# Nanobody binding to chimpanzee dynein light chain

The nanobody covers a patch of β-strands on dynein light chain from Pan troglodytes, along with the neighboring loops. The strands present a largely aromatic surface, with charged side chains around its edges.

Target sequence: CDRKAVIKYADMSEEMQQDSVECAAQALEKYNIEDTAAHIKKEFDKKYNPTWSCVVRRNFGSYLTHETKHFIYFYLGQVAILLFKSS

Starting nanobody (VHH): QVQLVETGGGLVQAGGSLRLSCVASGGTDSIIPMGWFRQAPGKERDFVAGIFLPIDHTYYQDSVKGRFTISRDNAKNTVYLQMNSLKPEDTAVYYCKAGVEDSDGSPDTYDVWGRGTLVTVSS

Predicted complex (target, then binder):
């Protein structure tokens, strides 16, 4: 399945951005939407240290956090993904 | 459609403070980031500060970090720029910008700019 990746907004290294897209693409091949988000968080907590949060879908709402270190907002096809790190 | 109106500009002495406001109207649920840019006479429009609304992630150009603070109201339709310790170098027309998603499920976005508000910092 070939999903077009479009990075919309990001504040993280290009390497992390590429990892985000690759991790999400692999997760979407194996998991439903809810499990995809959990998988991405788990992989990023492991590779880049806790604490990451991942939301898949457009309805993000407001998230209470004191400080965010990194984030990326991107699409894979029509699936919107927000991945961010709280301090 | 989304419209942005800036207020709060004016004349202030060096070392002083101003608070700019940007009020968004028309389809504001589609706005993802908002930010401030400035253009001094004869120069290109430069980034100043931005906020990614879903998580309130803020970011600043180095020259204003520690002096300027971007924030928003609870309704997410107004973004503020608190400018402290103003310098003559901060003199510019300040513009509000919003990134707007065209529709759900589409990666297309477009930018909306405000009309600008003049900030003059005298020495």
């Amino acid at each position: 399945c070939d999903r077009k990746a479009v990075i919309k907004y990001a504040d993280m290294s290009e390497e992390m951005q590429q990892d985000s897209v690759e991790c999400a693409a692999q997760a979407l091949e194996k998991y439903n939407i809810e499990d995809t988000a959990a998988h991405i968080k788990k992989e990023f907590d492991k590779k880049y240290n806790p604490t990451w949060s991942c939301v898949v879908r457009r309805n993000f709402g407001s998230y209470l956090t004191h400080e965010t270190k990194h984030f990326i907002y991107f699409y894979l096809g029509q699936v919107a993904i927000l991945l961010f790190k709280s301090s | 459609q989304v419209q942005l109106v800036e207020t709060g500009g004016g004349l202030v002495q060096a070392g002083g403070s101003l608070r700019l406001s940007c009020v968004a109207s028309g389809g504001t649920d589609s706005i993802i980031p908002m930010g401030w840019f400035r253009q001094a006479p004869g120069k290109e429009r430069d980034f100043v500060a931005g906020i990614f609304l879903p998580i309130d992630h803020t970011y600043y150009q180095d020259s204003v970090k520690g002096r300027f603070t971007i924030s928003r109201d609870n309704a997410k339709n107004t973004v503020y720029l608190q400018m402290n310790s103003l310098k003559p170098e901060d003199t510019a027309v300040y513009y509000c910008k919003a990134g707007v998603e065209d529709s759900d499920g589409s990666p297309d976005t477009y930018d909306v700019w405000g009309r600008g508000t003049l900030v003059t910092v005298s020495s």

All structures and binding effects here come from model predictions, so experiments might show something different. Residues are numbered sequentially along each chain, without an antibody numbering scheme. Every mutation is in the nanobody, and each design is built on and compared with the best so far, called the working design.

## 1. Positions 52 and 109

Phe52 to Met changes a CDR2 ring that rests against target Tyr9, Phe71, Tyr73 and Leu82. Thr109 to Asp changes a CDR3 residue that hydrogen-bonds to target Lys8. Predicted binding is weaker, and the starting nanobody remains the working design. No reliable pose emerges, so either the lost ring or the added charge could be responsible.

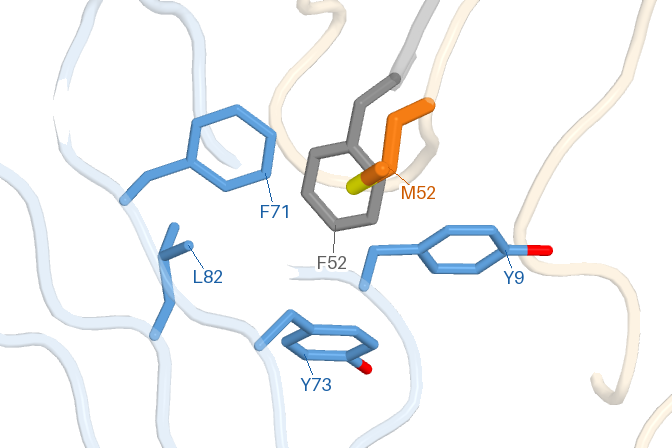
Phe52 to Met beside target Tyr9, Phe71, Tyr73 and Leu82, with the old side chain gray, the new one orange and target residues blue. In every panel, a dashed line is a polar contact in that particular model; only those that persist from model to model count as bonds in the text.

## 2. Positions 33 and 105

Pro33 to Trp enlarges a CDR1 residue lying against target Tyr9. Gly105 to Asp adds a charge where CDR3 grazes target Arg58, Tyr75 and Gln78. The pair is predicted to strengthen binding greatly, and this becomes the working design.

Trp33 keeps the Tyr9 contact, while Asp105 only brushes Arg58 and Gln78. Nanobody Tyr59 now meets target Asp11, and Pro107 gains target Gln78 but loses its backbone hydrogen bond to Lys8. A broader ring against tyrosine and an acid near arginine could both help, though their contributions cannot be separated.

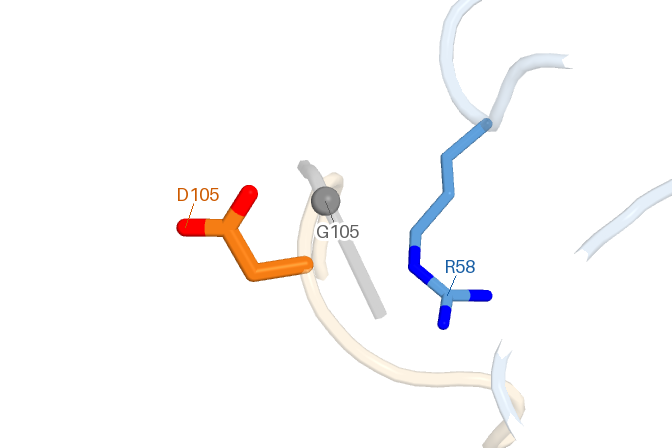
Gly105 to Asp near target Arg58, with the earlier nanobody overlaid on the new pose.

## 3. Positions 52, 105 and 107

Phe52 to Leu puts a branched side chain against the target's aromatic patch, and Asp105 to Val removes the acid near target Arg58. Pro107 to Ala replaces a residue touching target Tyr75 and Gln78. The design scores far below the working design and is dropped. Its placement is uncertain, but reduced packing, lost charge and a looser CDR3 are all possible causes.

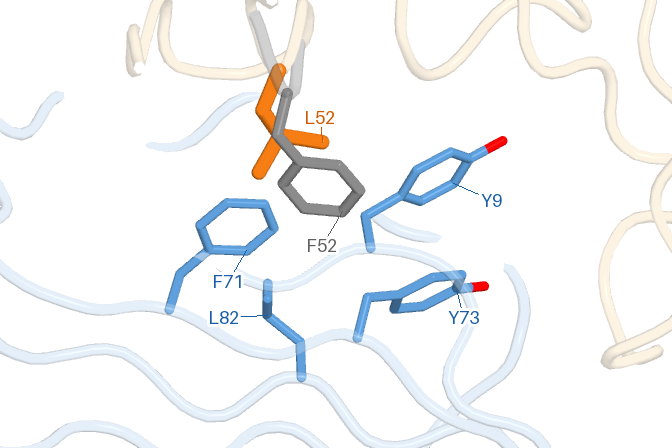
Phe52 to Leu overlaid on the earlier pose, with target Tyr9, Phe71, Tyr73 and Leu82.

## 4. Positions 59 and 109

Tyr59 to Arg replaces a CDR2 ring contacting target Asp11 and Phe71, while Thr109 to Met removes the hydroxyl bonded to target Lys8. Together they are predicted to destabilize the complex, and neither is kept.

Arg59 forms a salt bridge with Asp11 and a hydrogen bond to the backbone of target Ala10, but leaves Phe71. Met109 lies against target Lys8 and Tyr9 without hydrogen bonding. The new salt bridge may be too little compensation for the lost ring contact and hydrogen bond.

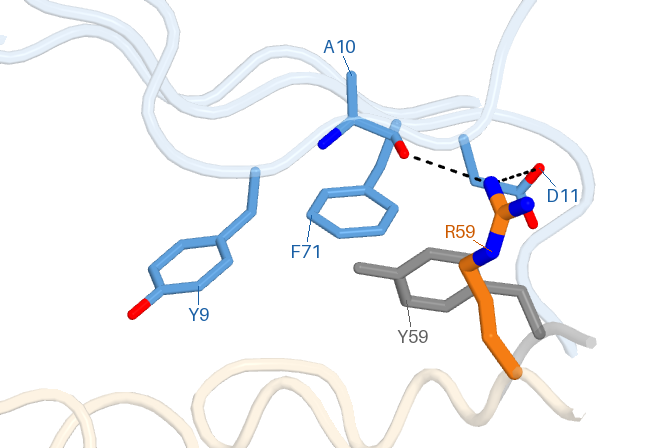
Tyr59 to Arg with target Tyr9, Ala10, Asp11 and Phe71.

## 5. Positions 101 and 105

Glu101 to Leu changes a CDR3 residue that hydrogen-bonds to target Tyr73 and Tyr75. Asp105 to Gln neutralizes the side chain near target Arg58. Predicted binding is much weaker, so the working design stands. The model gives no dependable pose, but leucine's side chain cannot hydrogen-bond to tyrosine hydroxyls, which is one plausible cost.

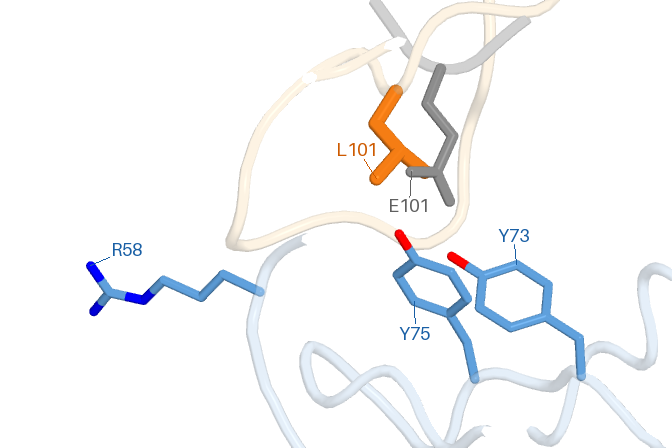
Glu101 to Leu with target Arg58, Tyr73 and Tyr75.

## 6. Positions 52, 105 and 106

Phe52 to Ala trims the ring on the aromatic patch to a methyl group. Asp105 to Glu lengthens the acid near target Arg58, and Ser106 to Gly removes a side chain skimming target Tyr75 and Gln78. This combination is predicted to weaken binding sharply and is discarded. The binding mode is unresolved, though alanine would probably leave a gap over the patch.

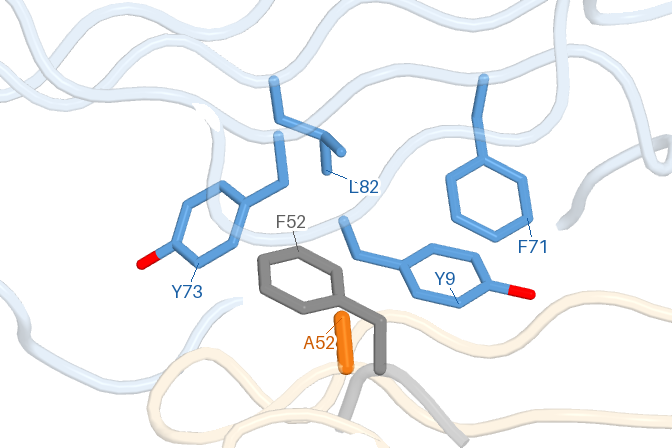
Phe52 to Ala with target Tyr9, Phe71, Tyr73 and Leu82.

## 7. Positions 52 and 105

Phe52 to His sets a polar ring against the aromatic patch, and Asp105 to Asn removes the charge near target Arg58 while preserving size. The result scores far below the working design, and both are set aside. With no trustworthy pose, the reason is tentative: histidine may suit a hydrophobic surface poorly, and asparagine loses the attraction to arginine.

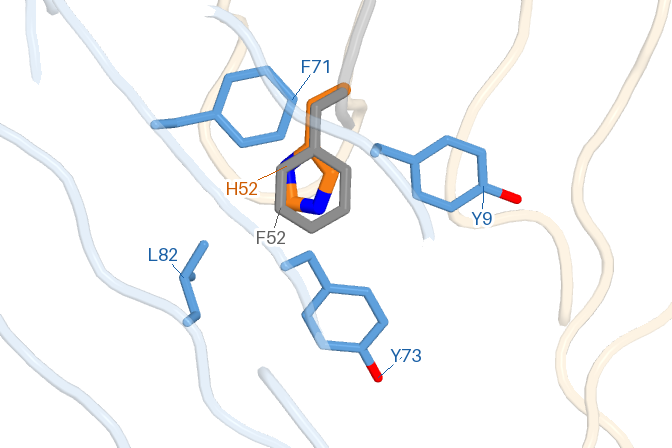
Phe52 to His overlaid on the earlier pose, with target Tyr9, Phe71, Tyr73 and Leu82.

## 8. Positions 52, 101 and 109

Phe52 to Met again replaces the ring on the aromatic patch. Glu101 to Gln neutralizes the partner of target Tyr73 and Tyr75, and Thr109 to Asp alters the partner of target Lys8. Predicted binding is stronger, and all three mutations enter the working design.

Met52 retains phenylalanine's contacts. Gln101 still bonds to Tyr73 and now also reaches target Phe60 and the Arg58 backbone. Asp109 leaves Lys8 to hydrogen-bond with Tyr73 and Tyr75.

Met52 and Asp109 fared poorly in design 1, so context matters. Neutralizing position 101 may let Asp109 approach the tyrosines without a competing acid, although Trp33 and Asp105 were also absent then.

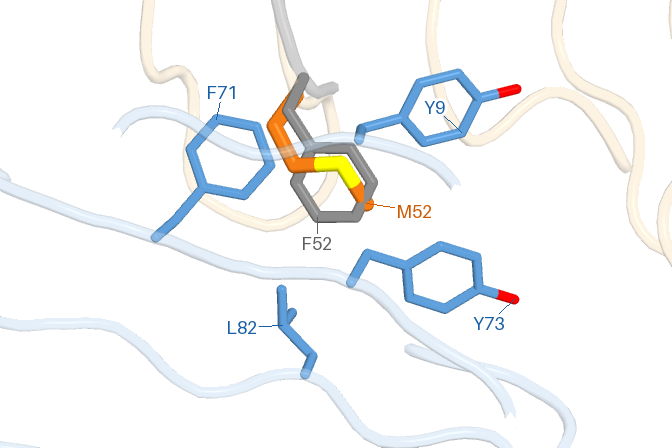
Phe52 to Met against target Tyr9, Phe71, Tyr73 and Leu82.

## 9. Positions 57 and 107

His57 to Leu changes a CDR2 residue that hydrogen-bonds to target Asp11 and Thr68 and touches Lys69 and Phe71. Pro107 to Thr changes a residue resting on target Gln78, its backbone bonded to Tyr75. The mutations are predicted to destabilize the complex severely and are not retained. No clear pose results, but leucine cannot reproduce histidine's polar network, and losing proline may relax CDR3.

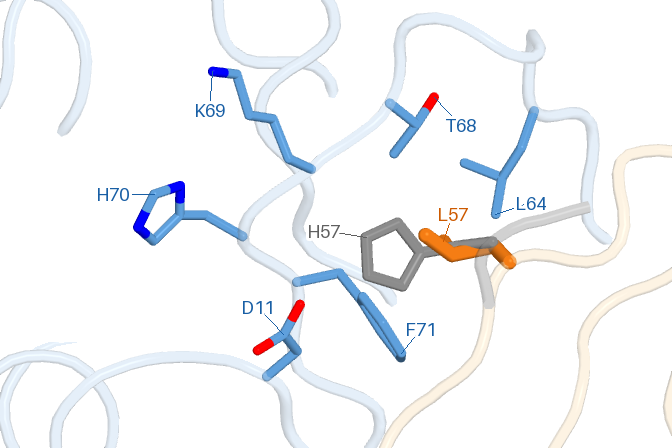
His57 to Leu with nearby target residues including Asp11, Thr68, Lys69 and Phe71.

## 10. Positions 33 and 111

Trp33 to Tyr shrinks the ring against target Tyr9. Asp111 to Tyr adds bulk where CDR3 lightly touches target Lys8 and Tyr9. Predicted binding is far weaker, leaving the working design unchanged. The model cannot place this nanobody reliably; less ring contact or the loss of an acid near lysine might explain the drop.

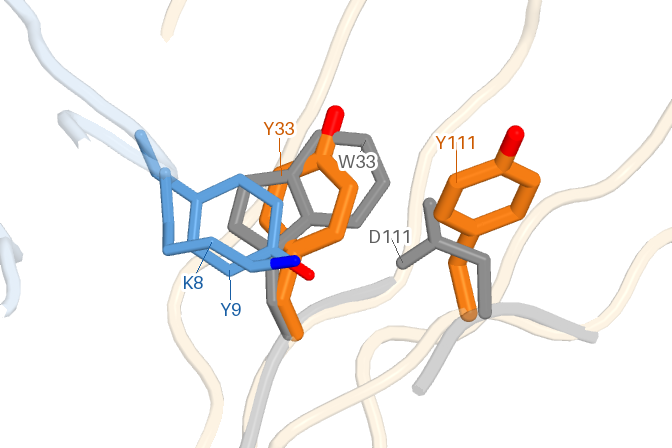
Asp111 to Tyr and Trp33 to Tyr overlaid on the earlier pose, with target Lys8 and Tyr9.

## 11. Positions 33 and 109

Trp33 to Pro restores the original residue beside target Tyr9, and Asp109 to Ser shortens the side chain bonded to target Tyr73 and Tyr75. This design scores far below the working design and goes no further. Its pose is uncertain, but proline offers less surface and serine may not reach both hydroxyls.

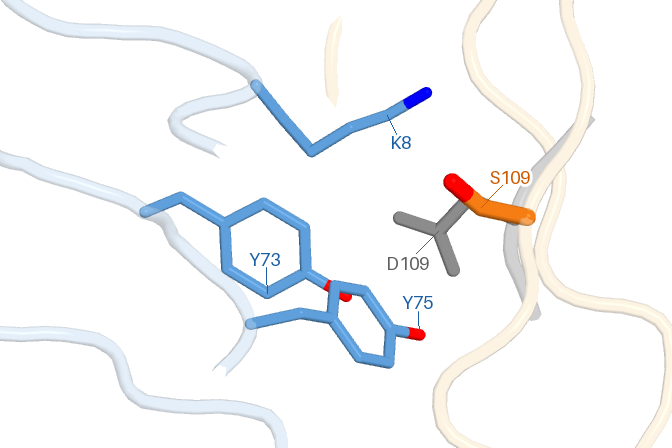
Asp109 to Ser overlaid on the earlier pose, with target Lys8, Tyr73 and Tyr75.

## 12. Positions 33 and 111

Trp33 to Tyr again alters the contact with target Tyr9, now with Asp111 to Trp on the fringe of target Lys8 and Tyr9. The pair is predicted to weaken binding greatly and is rejected. No credible pose appears. Designs 10 and 12 share both Tyr33 and the loss of Asp111, so neither shows which matters more.

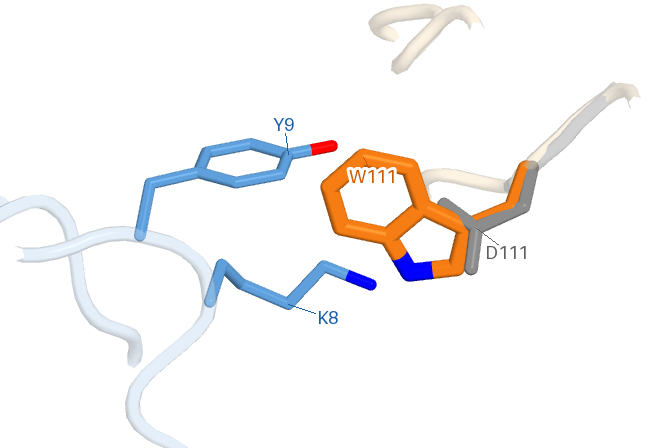
Asp111 to Trp overlaid on the earlier pose, with target Lys8 and Tyr9.

## 13. Positions 101 and 107

Gln101 to Leu removes an amide that touches target Phe60 and bonds to Tyr73 and the Arg58 backbone. Pro107 to Gln replaces the proline beside target Tyr75 and Gln78. Predicted binding is much weaker, and neither mutation is carried forward. The pose is unsettled. As in design 5, position 101 may need a hydrogen-bonding group, though the lost proline could also contribute.

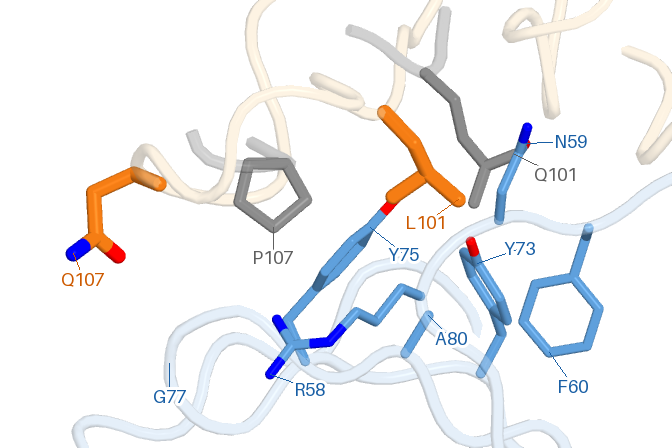
Gln101 to Leu and Pro107 to Gln with target residues including Arg58, Phe60, Tyr73 and Tyr75.

## 14. Positions 99 and 102

Gly99 to Ser adds a small polar side chain where CDR3 grazes target Tyr9. Asp102 to Thr changes a residue with no consistent target contact. The pair is predicted to stabilize the complex and joins the working design.

Ser99 rests against Tyr9 and hydrogen-bonds to it, and nanobody Lys97 gains a bond to the same tyrosine. Met52 loses its Tyr9 contact, and the hydrogen bonds from Pro107 to target Tyr75 and Asp109 to target Tyr73 disappear. Polar contact with Tyr9 is the likeliest benefit, though Thr102, still clear of the target, could act through loop shape or charge.

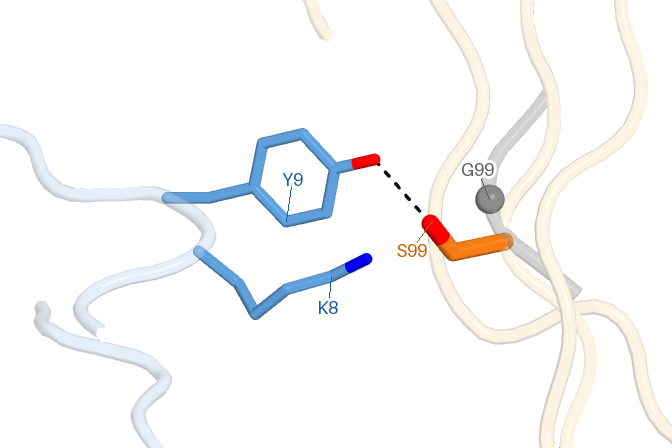
Gly99 to Ser with target Lys8 and Tyr9.

## 15. Positions 97 and 106

Lys97 to Val removes a side chain that bonds to target Tyr9 but sits near the like-charged Lys8. Ser106 to Tyr enlarges a residue whose backbone bonds to target Arg57. The variant scores far below the working design and is abandoned. Although no firm pose is available, a lost hydrogen bond or crowding by tyrosine may outweigh any relief from repulsion.

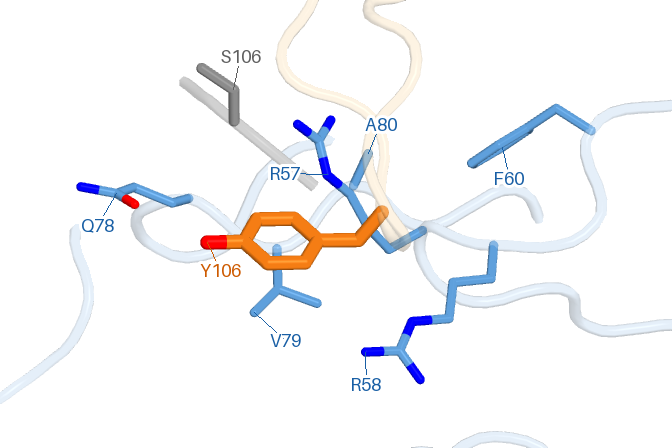
Ser106 to Tyr overlaid on the earlier pose, with target residues including Arg57, Arg58 and Gln78.

## 16. Positions 33 and 99

Trp33 to Val and Ser99 to Val both change residues touching target Tyr9, the serine also through a hydrogen bond. They are predicted to destabilize the complex greatly, so the working design holds. The nanobody's position is unclear, but the valines supply neither a broad ring nor a hydroxyl for that tyrosine.

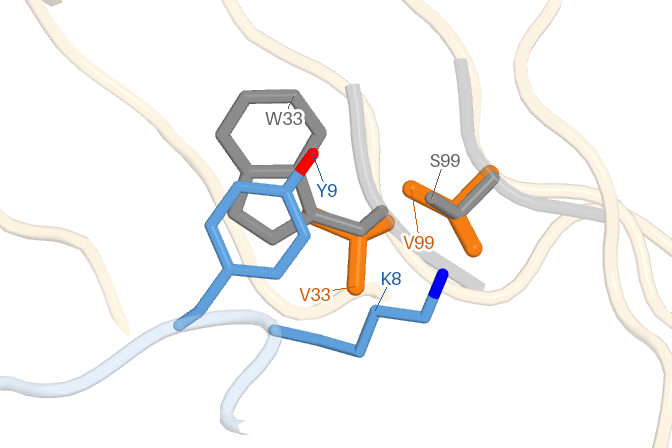
Ser99 to Val and Trp33 to Val with target Lys8 and Tyr9.

## 17. Positions 54 and 105

Pro54 to Ser changes a CDR2 residue that lies against target Tyr63 and shares a backbone hydrogen bond with it. Asp105 to Ser removes an acid that, in the working design, now forms a salt bridge with target Arg58. Predicted binding is weaker, and both are left out.

Ser54 keeps the Tyr63 interactions and adds target Phe60, while Ser105 has no lasting contact. Met52 loses target Leu82 and Gln101 loses its packing against Phe60, though new CDR3 contacts appear. The missing salt bridge is a likely cause, and a more flexible CDR2 may add to it.

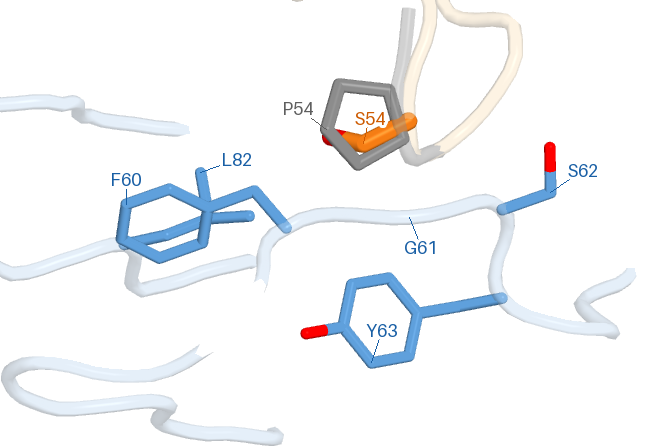
Pro54 to Ser with target residues including Phe60, Tyr63 and Leu82.

## What this target wants from a binder

Design 14 is the best overall, with a confidently modelled interface and much stronger predicted binding than the start. It carries Trp33, Met52, Ser99, Gln101, Thr102, Asp105 and Asp109.

Final nanobody: QVQLVETGGGLVQAGGSLRLSCVASGGTDSIIWMGWFRQAPGKERDFVAGIMLPIDHTYYQDSVKGRFTISRDNAKNTVYLQMNSLKPEDTAVYYCKASVQTSDDSPDDYDVWGRGTLVTVSS

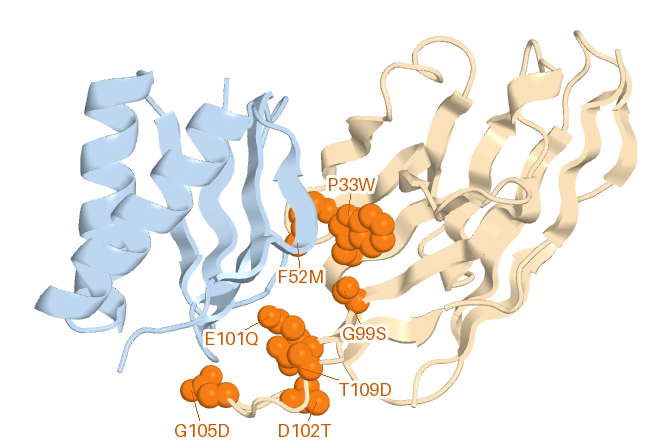
The final complex, with the target pale blue, the nanobody pale orange and side chains that differ from the start as orange spheres.

The predictions favor hydrophobic cover over target Tyr63, Phe71, Leu82 and Phe84, supplied by nanobody Pro54, Ile55, Tyr59 and methionine or phenylalanine at 52. Beside this, His57 hydrogen-bonds to target Asp11 and Thr68.

The target's tyrosines appear to suit a mix of packing and polar partners: Trp33, Lys97 and Ser99 for Tyr9, Gln101 for Tyr73, and Asp109 for Tyr75. The basic rim pairs with short acids, nanobody Asp105, Asp109 and Asp111 meeting target Arg58, Arg57 and Lys8 respectively.

The predictions disfavor designs that shrink Trp33, put a small or polar residue at 52, replace Asp105 or Pro107, or place hydrophobic side chains at 57, 97, 99, 101 or 111. Every design combines mutations, so these preferences for individual positions remain inferences.